The target is dihydrofolate reductase from an uncultured bacterium.

Target sequence: MIILGPVAIAKNGVIGRDNDLPWDLPEDLQHFRDVTRGKTVLMGRKTYESIVKRRGSPLPKRKNIVITSRTDYQVPEGVEIYKSIDQALASLSPEEDVYVIGGAGIFKEAVNKADIMDVTHIYKEYPGDVYFPDIDWTKWEKVSEDPREEFNFVTYKRK

Starting minibinder sequence: MRPFTRAEERALARALRRFRRPRRRARRALRRAGLDPAAAAPSLSTLYFMLLFDPDVPGAVADRLLERRLTYDELEAELERLERRHRGE

Structure prediction before any mutation:
Amino acid sequence: MIILGPVAIAKNGVIGRDNDLPWDLPEDLQHFRDVTRGKTVLMGRKTYESIVKRRGSPLPKRKNIVITSRTDYQVPEGVEIYKSIDQALASLSPEEDVYVIGGAGIFKEAVNKADIMDVTHIYKEYPGDVYFPDIDWTKWEKVSEDPREEFNFVTYKRK
Amino acid sequence: MRPFTRAEERALARALRRFRRPRRRARRALRRAGLDPAAAAPSLSTLYFMLLFDPDVPGAVADRLLERRLTYDELEAELERLERRHRGE
């Protein structure tokens, strides 16, 4: 199963600022950790570099897949590199759940391949320089939600 | 909220040490460029990210610390206190 997210999206569409998040929402980070633990996460190079810059290493306790066209890109043991999302998906068994965790370009490419979207809709606008891509939301059905004080956790399934 | 056990404190202290190495390098780079090293201070979301994804901190321990709802300064001070108390462990 291919899951787009977890991804937090501000009211104005922002998903990032300066290789970080413009908000401080610990429940959303806890959600991301819990949903992806023991799973495969797939990300673009810039998202991978942001994670390593922030914490000093790849995400632990999960398989990290990095999409990059760079041929000489170095990663620690256990991290896998592919030149495209399709090549990465072809390497996985049909039973594996894959969480596509960004960035914006990777989301745009993955949205047509995903079965599920796991979205945190943040109620406020935030300043930022990275935006969630324009997608056709009419193709997606809300199947569950879990509203909180500052945001709503929503799961979408492809119609 | 009950106090952390000594083992829980050691796990938090080890997590802080893993976080500080890149931060120290960034601070040195800023100093060499003649810039304010405080510009390398992490955001609160980065400190949360560091704790929640640390390989040795049990998720429940990270959750308990975050549930204290400390300000940025209070959280950083608490982490520094634990790091000093458990230096070399």
């Amino acid at each position: 199963m291919i899951i787009l997210g977890p991804v937090a999206i501000a009211k104005n569409g922002v998903i990032g600022r300066d290789n970080d998040l413009p908000w401080d929402l610990p429940e959303d980070l806890q959600h991301f950790r819990d949903v992806t633990r023991g799973k495969t996460v797939l990300m673009g190079r810039k998202t991978y570099e942001s994670i390593v810059k922030r914490r000093g290493s790849p995400l632990p306790k999960r398989k990290n897949i990095v999409i990059t066209s760079r041929t000489d890109y170095q990663v620690p043991e256990g991290v896998e590199i592919y030149k495209s999302i399709d090549q990465a998906l072809a390497s996985l068994s049909p039973e594996e759940d894959v969480y596509v965790i960004g960035g914006a370009g990777i989301f745009k490419e993955a949205v047509n391949k995903a079965d599920i979207m796991d979205v945190t809709h943040i109620y406020k606008e935030y300043p930022g320089d990275v935006y969630f891509p324009d997608i056709d939301w009419t193709k997606w059905e809300k199947v569950s939600e879990d509203p909180r004080e500052e945001f709503n956790f929503v799961t979408y399934k492809r119609k | 909220m009950r106090p952390f056990t000594r083992a829980e404190e050691r796990a938090l202290a080890r997590a802080l040490r893993r976080f500080r190495r890149p931060r120290r390098r960034a601070r040195r780079a800023l100093r060499r460029a003649g810039l304010d090293p405080a510009a390398a201070a992490p955001s609160l979301s980065t400190l949360y990210f560091m704790l929640l994804f640390d390989p040795d901190v049990p998720g429940a321990v990270a959750d308990r610390l975050l549930e204290r709802r400390l300000t940025y300064d209070e959280l950083e001070a608490e982490l520094e206190r634990l790091e000093r108390r458990h230096r070399g462990e």

All structures and binding effects described here are predicted by computer, and none has been measured in the laboratory.

The first variant, S45E/L52G, is predicted to diminish binding. In the starting design, the binder's Ser45 hydrogen-bonds to the target's Asp20 and makes a backbone hydrogen bond with Asp24, while its Leu52 rests against the target's Leu29, Gln30 and Arg33. The variant has no reliable bound structure, so any explanation is an inference from these old contacts. Glutamate would bring a negative charge near the aspartates, and glycine would remove the leucine's packing and loosen the binder's second helix. The starting design remains the baseline.

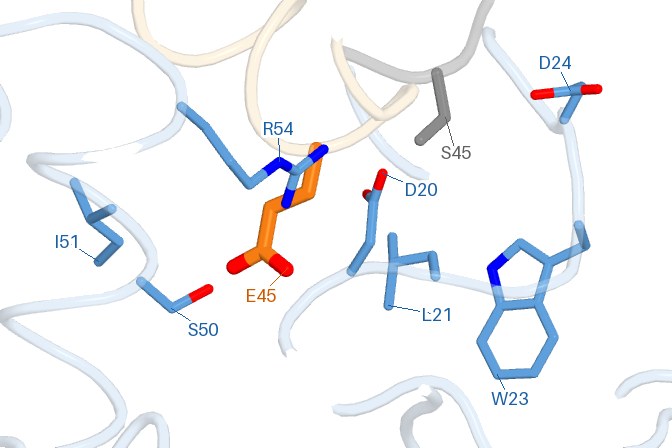
S45E, laid onto the earlier design's pose near target Asp20, Asp24 and Arg54, with the old side chain gray, the new one orange and target residues blue. Here and below, any dashes link polar atoms that lie close in one sampled model; the text goes by what most predictions agree on, which may be fewer bonds.

F19L/F53M/A62L underperforms the baseline in silico. The binder's Phe19 and Ala62 only graze the target, at Arg54 and Arg33 respectively. Its Phe53, however, nestles among the target's Phe32, Arg33, Arg55, Leu59, Pro60 and Arg62, and makes a backbone hydrogen bond with Arg55. Flexible methionine may fill that pocket less well than a flat ring, but the mutations came together and the variant cannot be placed with confidence.

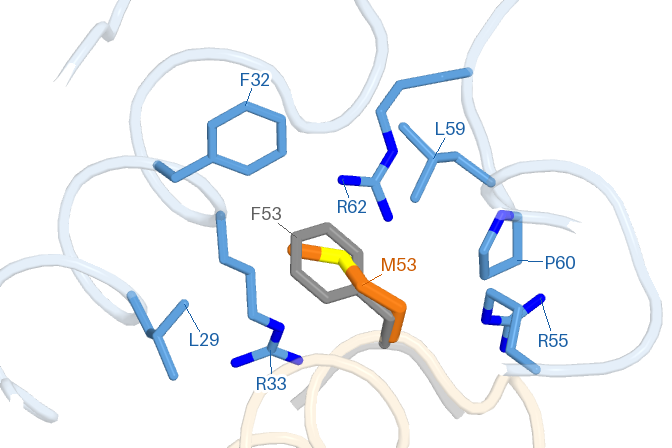
F53M among target residues including Phe32, Arg33, Arg55 and Leu59.

L66I is predicted to boost binding substantially. Leu66, in the binder's third helix, only brushes the target's Pro26 and Gln30, whereas isoleucine settles against Pro26. The two side chains are the same size, but isoleucine branches closer to the backbone, which may fit the proline ring better. Elsewhere, the binder's Ser45 loses its hydrogen bond to the target's Asp20, so these small changes do not fully explain so large a gain. This variant becomes the baseline.

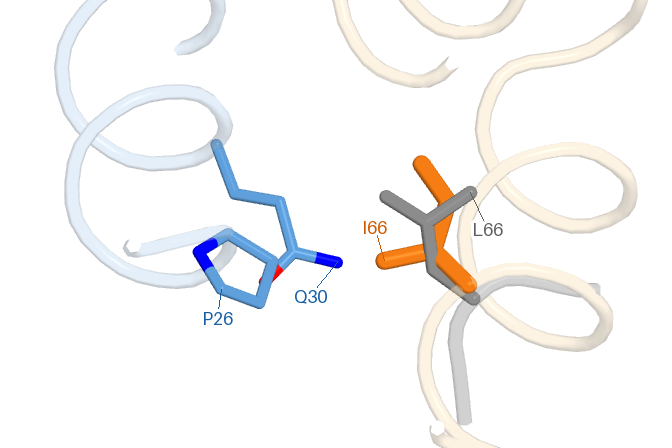
L66I beside target Pro26 and Gln30.

F53L/E67R/R69Y is expected to be a much weaker binder than the new baseline. It alters the ring in the Phe53 pocket, the binder's Glu67, which hydrogen-bonds to the target's Gln30, and the binder's loop residue Arg69, which lies against the target's Pro26. Leucine keeps the hydrophobic character of phenylalanine but lacks its broad face. With no dependable model of the complex, the loss cannot be assigned to any one mutation.

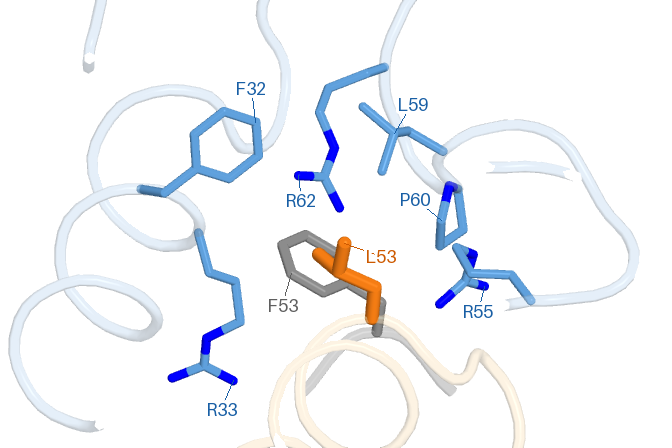
F53L with target Phe32, Arg33, Arg55, Leu59, Pro60 and Arg62.

With L44I/L52D/D63M, predicted binding diminishes sharply, and no convincing complex emerges. In the baseline, the binder's Leu44 packs against the target's Asp24, and its Asp63 forms a hydrogen bond with the target's Gln30 and a salt bridge with Arg33. Methionine cannot replace that charge pairing. Aspartate at binder position 52 would also put a charge against the target's hydrophobic Leu29, so there is more than one plausible cause.

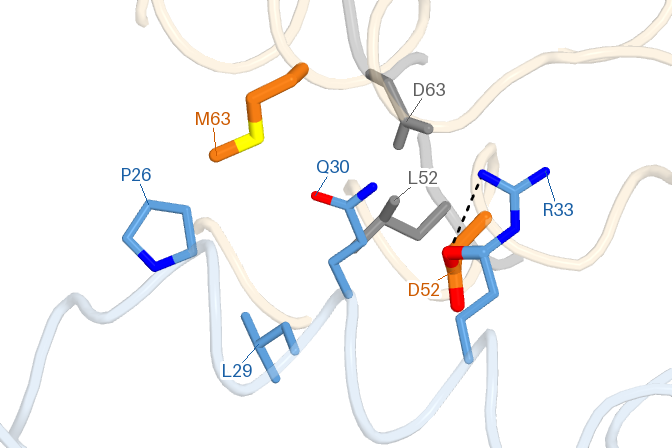
L52D and D63M near target Pro26, Leu29, Gln30 and Arg33.

F53Y, on its own, underperforms the baseline by a wide margin in silico. Tyrosine adds only a hydroxyl to the binder's ring, yet the variant no longer has a well-defined placement on the target. The pocket around the target's Phe32, Leu59 and Pro60 may have no room for that group, or no suitable partner for it. Together with the methionine and leucine variants, this suggests a site that is particular about shape as well as polarity.

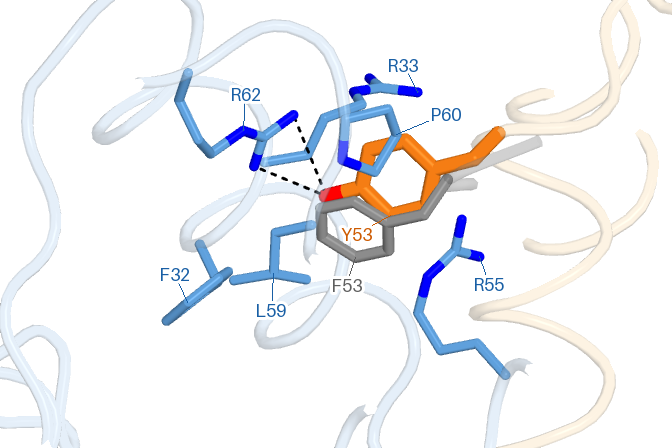
F53Y surrounded by target Phe32, Arg33, Arg55, Leu59, Pro60 and Arg62.

S45T/L52M/F53W is predicted to diminish binding greatly. In this baseline, the binder's Ser45 makes a backbone hydrogen bond with the target's Asp24 and a hydrogen bond with Arg54. Threonine adds a methyl group there, methionine changes the shape presented to the target's Leu29, and tryptophan puts a larger ring system into the Phe53 pocket. Crowding is a reasonable guess, although no trustworthy bound structure is available to show it.

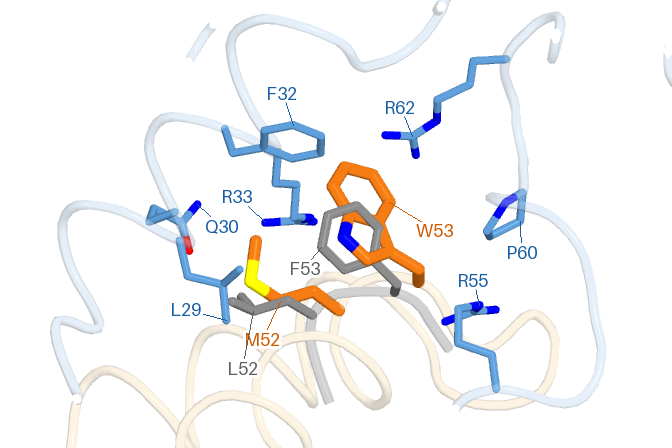
F53W and L52M near target residues including Leu29, Phe32, Arg33 and Arg55.

S45K is expected to make a far weaker binder. A lysine might seem well suited to the target's Asp20 and Asp24, but the serine it replaces also bonds to the target's positively charged Arg54. The variant's position on the target is uncertain. Since variants with glutamate, threonine and lysine here all lose ground, limited space is a more consistent explanation than charge, though only lysine was tested alone.

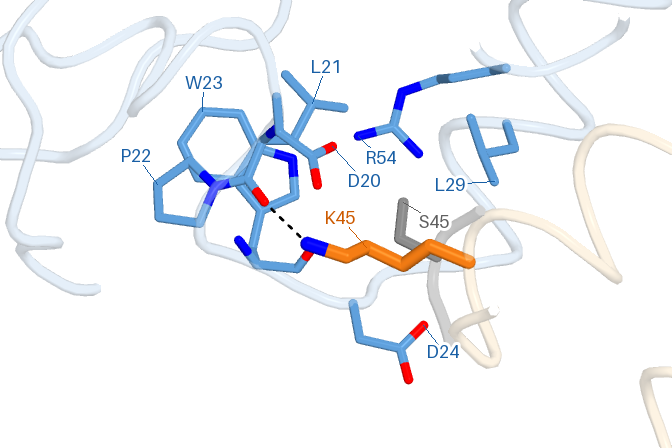
S45K near target residues including Asp20, Trp23, Asp24 and Arg54.

F53L/D54T falls far short of the baseline in silico, and its bound arrangement cannot be modelled reliably. The binder's Asp54, in the loop after the second helix, makes only glancing contact with the target's Arg55. Leucine at position 53 has now appeared in two poorly performing variants with different companions. That points toward the missing ring, without clearing the threonine.

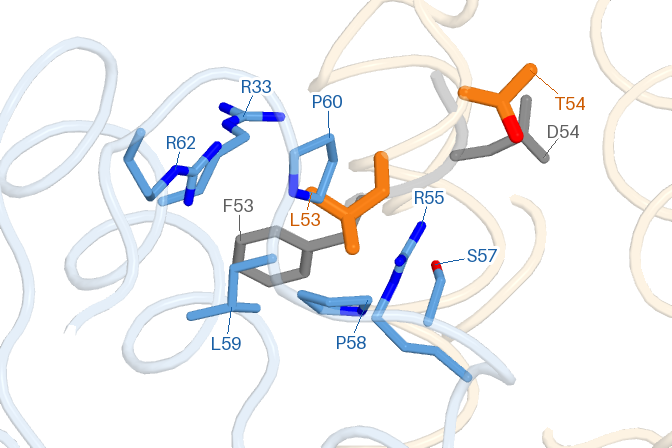
F53L and D54T, laid onto the earlier design's pose near target Arg33, Arg55, Leu59 and Pro60.

G59D is predicted to boost binding. Gly59, in the binder's third helix, has no side chain and hardly reaches the target's Arg33. Aspartate packs against that arginine and forms salt bridges with both it and the target's Arg37. It also comes close to the target's Asp34, a like charge, but the attraction to the arginines appears to outweigh the repulsion. The mutation is carried into the baseline.

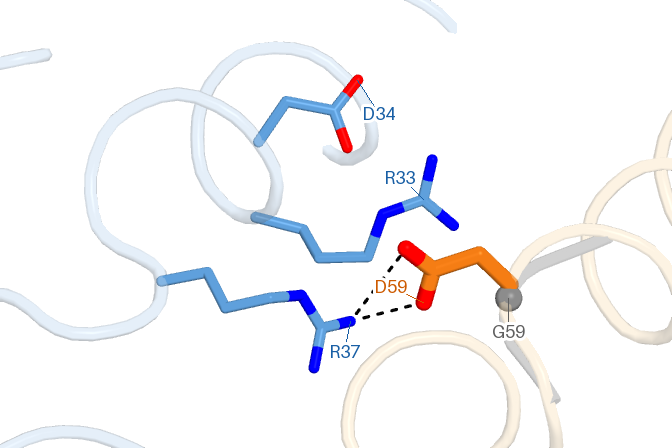
G59D beside target Arg33, Asp34 and Arg37.

P55I strongly underperforms this baseline in silico. The binder's loop residue Pro55 lightly touches the target's Arg55, Pro60 and Lys61. Isoleucine packs against Pro60, and the binder's Ser45 regains its hydrogen bond to the target's Asp20, so the contacts do not account for the loss. Proline restricts the backbone, and it may be holding the loop just after the binder's Phe53 in a useful shape.

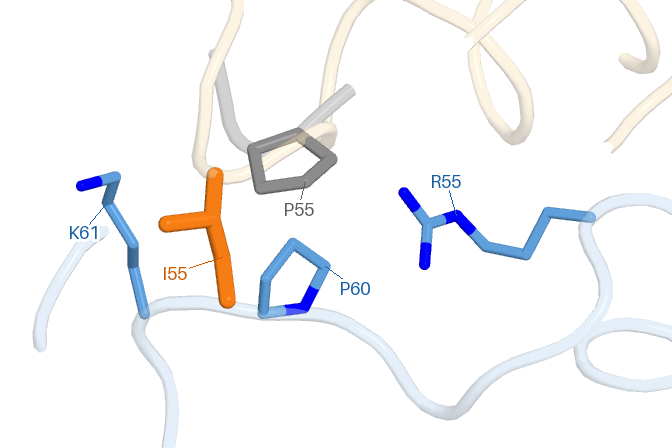
P55I near target Arg55, Pro60 and Lys61.

P22Y/L70P is expected to be a stronger binder. Pro22, in the binder's first helix, has no lasting contact with the target, whereas tyrosine lies against the target's Lys53 and Arg54, whose long side chains offer a good surface for a ring. Binder position 70 makes no persistent contact as either leucine or proline.

The contacts around the start of the second helix also shift. The binder's Ser43 gains a backbone hydrogen bond with the target's Asp20 and a bond to the backbone of Leu21, while its Ser45 trades bonds to the target's Asp24 and Arg54 for packing on Leu21. The new ring is an appealing explanation, but neither mutation was tested alone. Both enter the baseline.

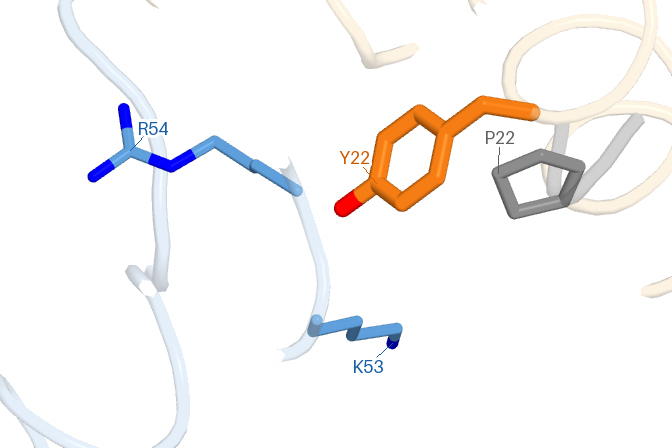
P22Y beside target Lys53 and Arg54, with the old binder laid onto the new pose.

D54P/D59Q is predicted to diminish binding markedly. Proline at binder position 54 skims the target's Arg55, much as aspartate did. Glutamine at position 59 still packs on the target's Arg33 and avoids the like charge of Asp34, but it gives up the salt bridges to Arg33 and Arg37. This fits the idea that the negative charge is what helps there, although the added proline could also distort the loop.

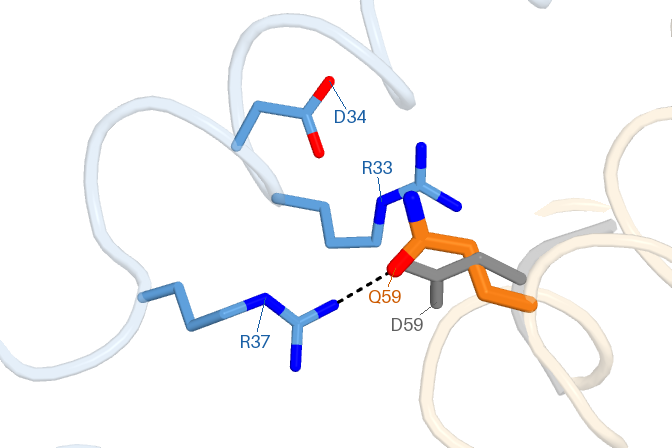
D59Q with target Arg33, Asp34 and Arg37.

L16Y/Y22F/M50F underperforms heavily in silico. Binder position 16 has no regular contact with the target before or after, and Phe22 keeps the tyrosine's packing on the target's Lys53 and Arg54. At binder position 50, methionine lies against the target's Arg54, whereas phenylalanine lies against Arg55. The binder's Ser43 loses its recently gained hydrogen bonds, and its Ser45 leaves the target's Leu21 and recovers the backbone bond with Asp24. Added bulk may be shifting the binder, but this variant cannot separate the causes.

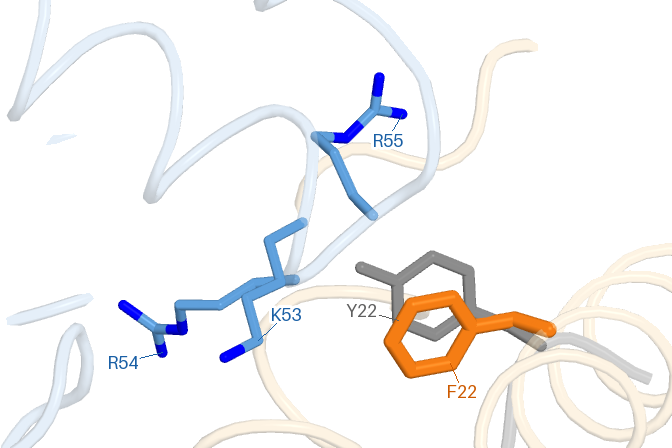
Y22F near target Lys53, Arg54 and Arg55, with the old binder laid onto the new pose.

L30A/S43T/E67Q is predicted to boost binding. Threonine at binder position 43 keeps the serine's hydrogen bonds to the target's Asp20 and Leu21 and adds packing against Asp20, presumably through its extra methyl group. The binder's Gln67 loses the glutamate's hydrogen bond to the target's Gln30 and only grazes that residue and Pro26. Neither leucine nor alanine at binder position 30 holds a contact with the target. The threonine offers the most visible gain, but the credit belongs to the set, which becomes the baseline.

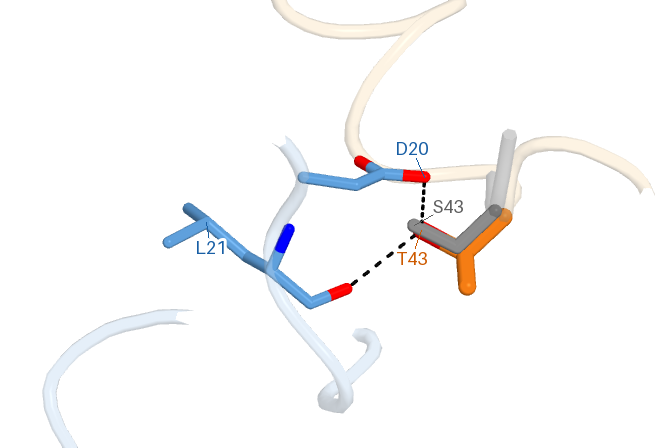
S43T beside target Asp20 and Leu21.

Y22F alone leaves predicted binding essentially unchanged. Either ring on the binder packs against the target's Lys53 and Arg54, so the hydroxyl seems dispensable. This also suggests that the earlier loss with L16Y/Y22F/M50F came from one or both of the other mutations, although the baseline has since changed. Tyrosine is retained.

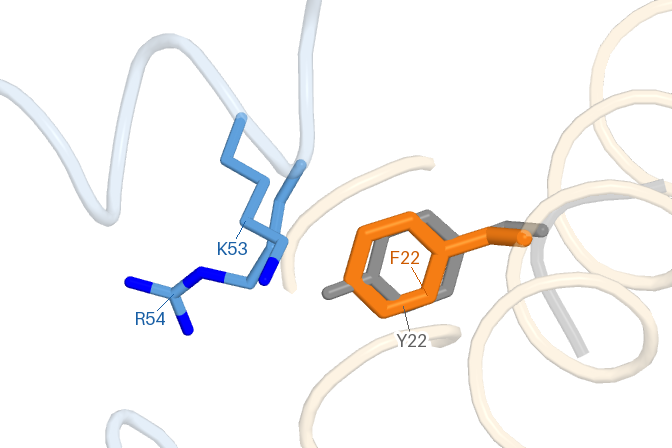
Y22F with target Lys53 and Arg54.

The best design overall carries P22Y/L30A/S43T/G59D/L66I/E67Q/L70P. It is expected to be a much stronger binder than the starting design, and its interface is modelled with confidence.

Final sequence: MRPFTRAEERALARALRRFRRYRRRARRAARRAGLDPAAAAPTLSTLYFMLLFDPDVPDAVADRLIQRRPTYDELEAELERLERRHRGE

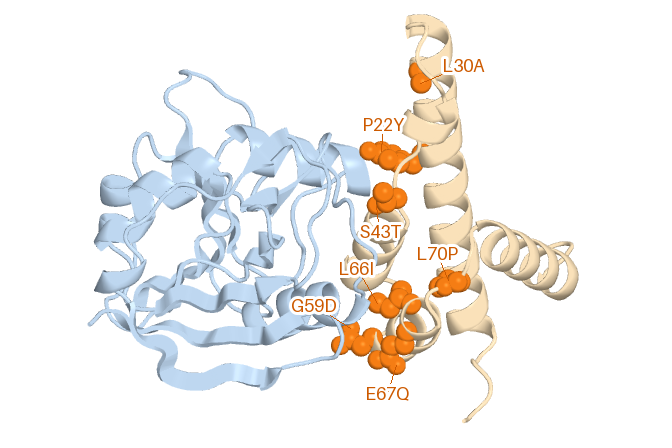
The whole final complex, with the target pale blue, the binder pale orange and side chains that differ from the start shown as orange spheres.

For this target, the predictions favor a hydrophobic core on the binder's second helix. Phe53 fills the pocket around the target's Phe32, Leu59 and Pro60, and Leu52 covers the target's Leu29. Beside them, the binder's Phe49 packs on the target's Ile51 and Leu59, and its Tyr48 on Pro26 and Leu29, though neither was varied.

Around that core, the predictions favor small hydroxyl-bearing side chains at binder positions 43, 45 and 46, facing the target's loop from Asp20 to Asp24. Aspartates at binder positions 59 and 63 pair with the target's Arg33, and the former also reaches Arg37. Isoleucine at binder position 66 suits the target's Pro26, while the binder's Arg69 forms salt bridges with the target's Asp24 and Glu150. Either tyrosine or phenylalanine at binder position 22 can lie against the target's Lys53 and Arg54.

The clearest things to avoid, each predicted to be costly on its own, are tyrosine at binder position 53, lysine at 45 and isoleucine in place of the loop's Pro55. Evidence from combined mutations also argues, less firmly, against other replacements for the binder's Phe53 or Leu52, a ring at position 50, and removing the negative charge at 59 or 63.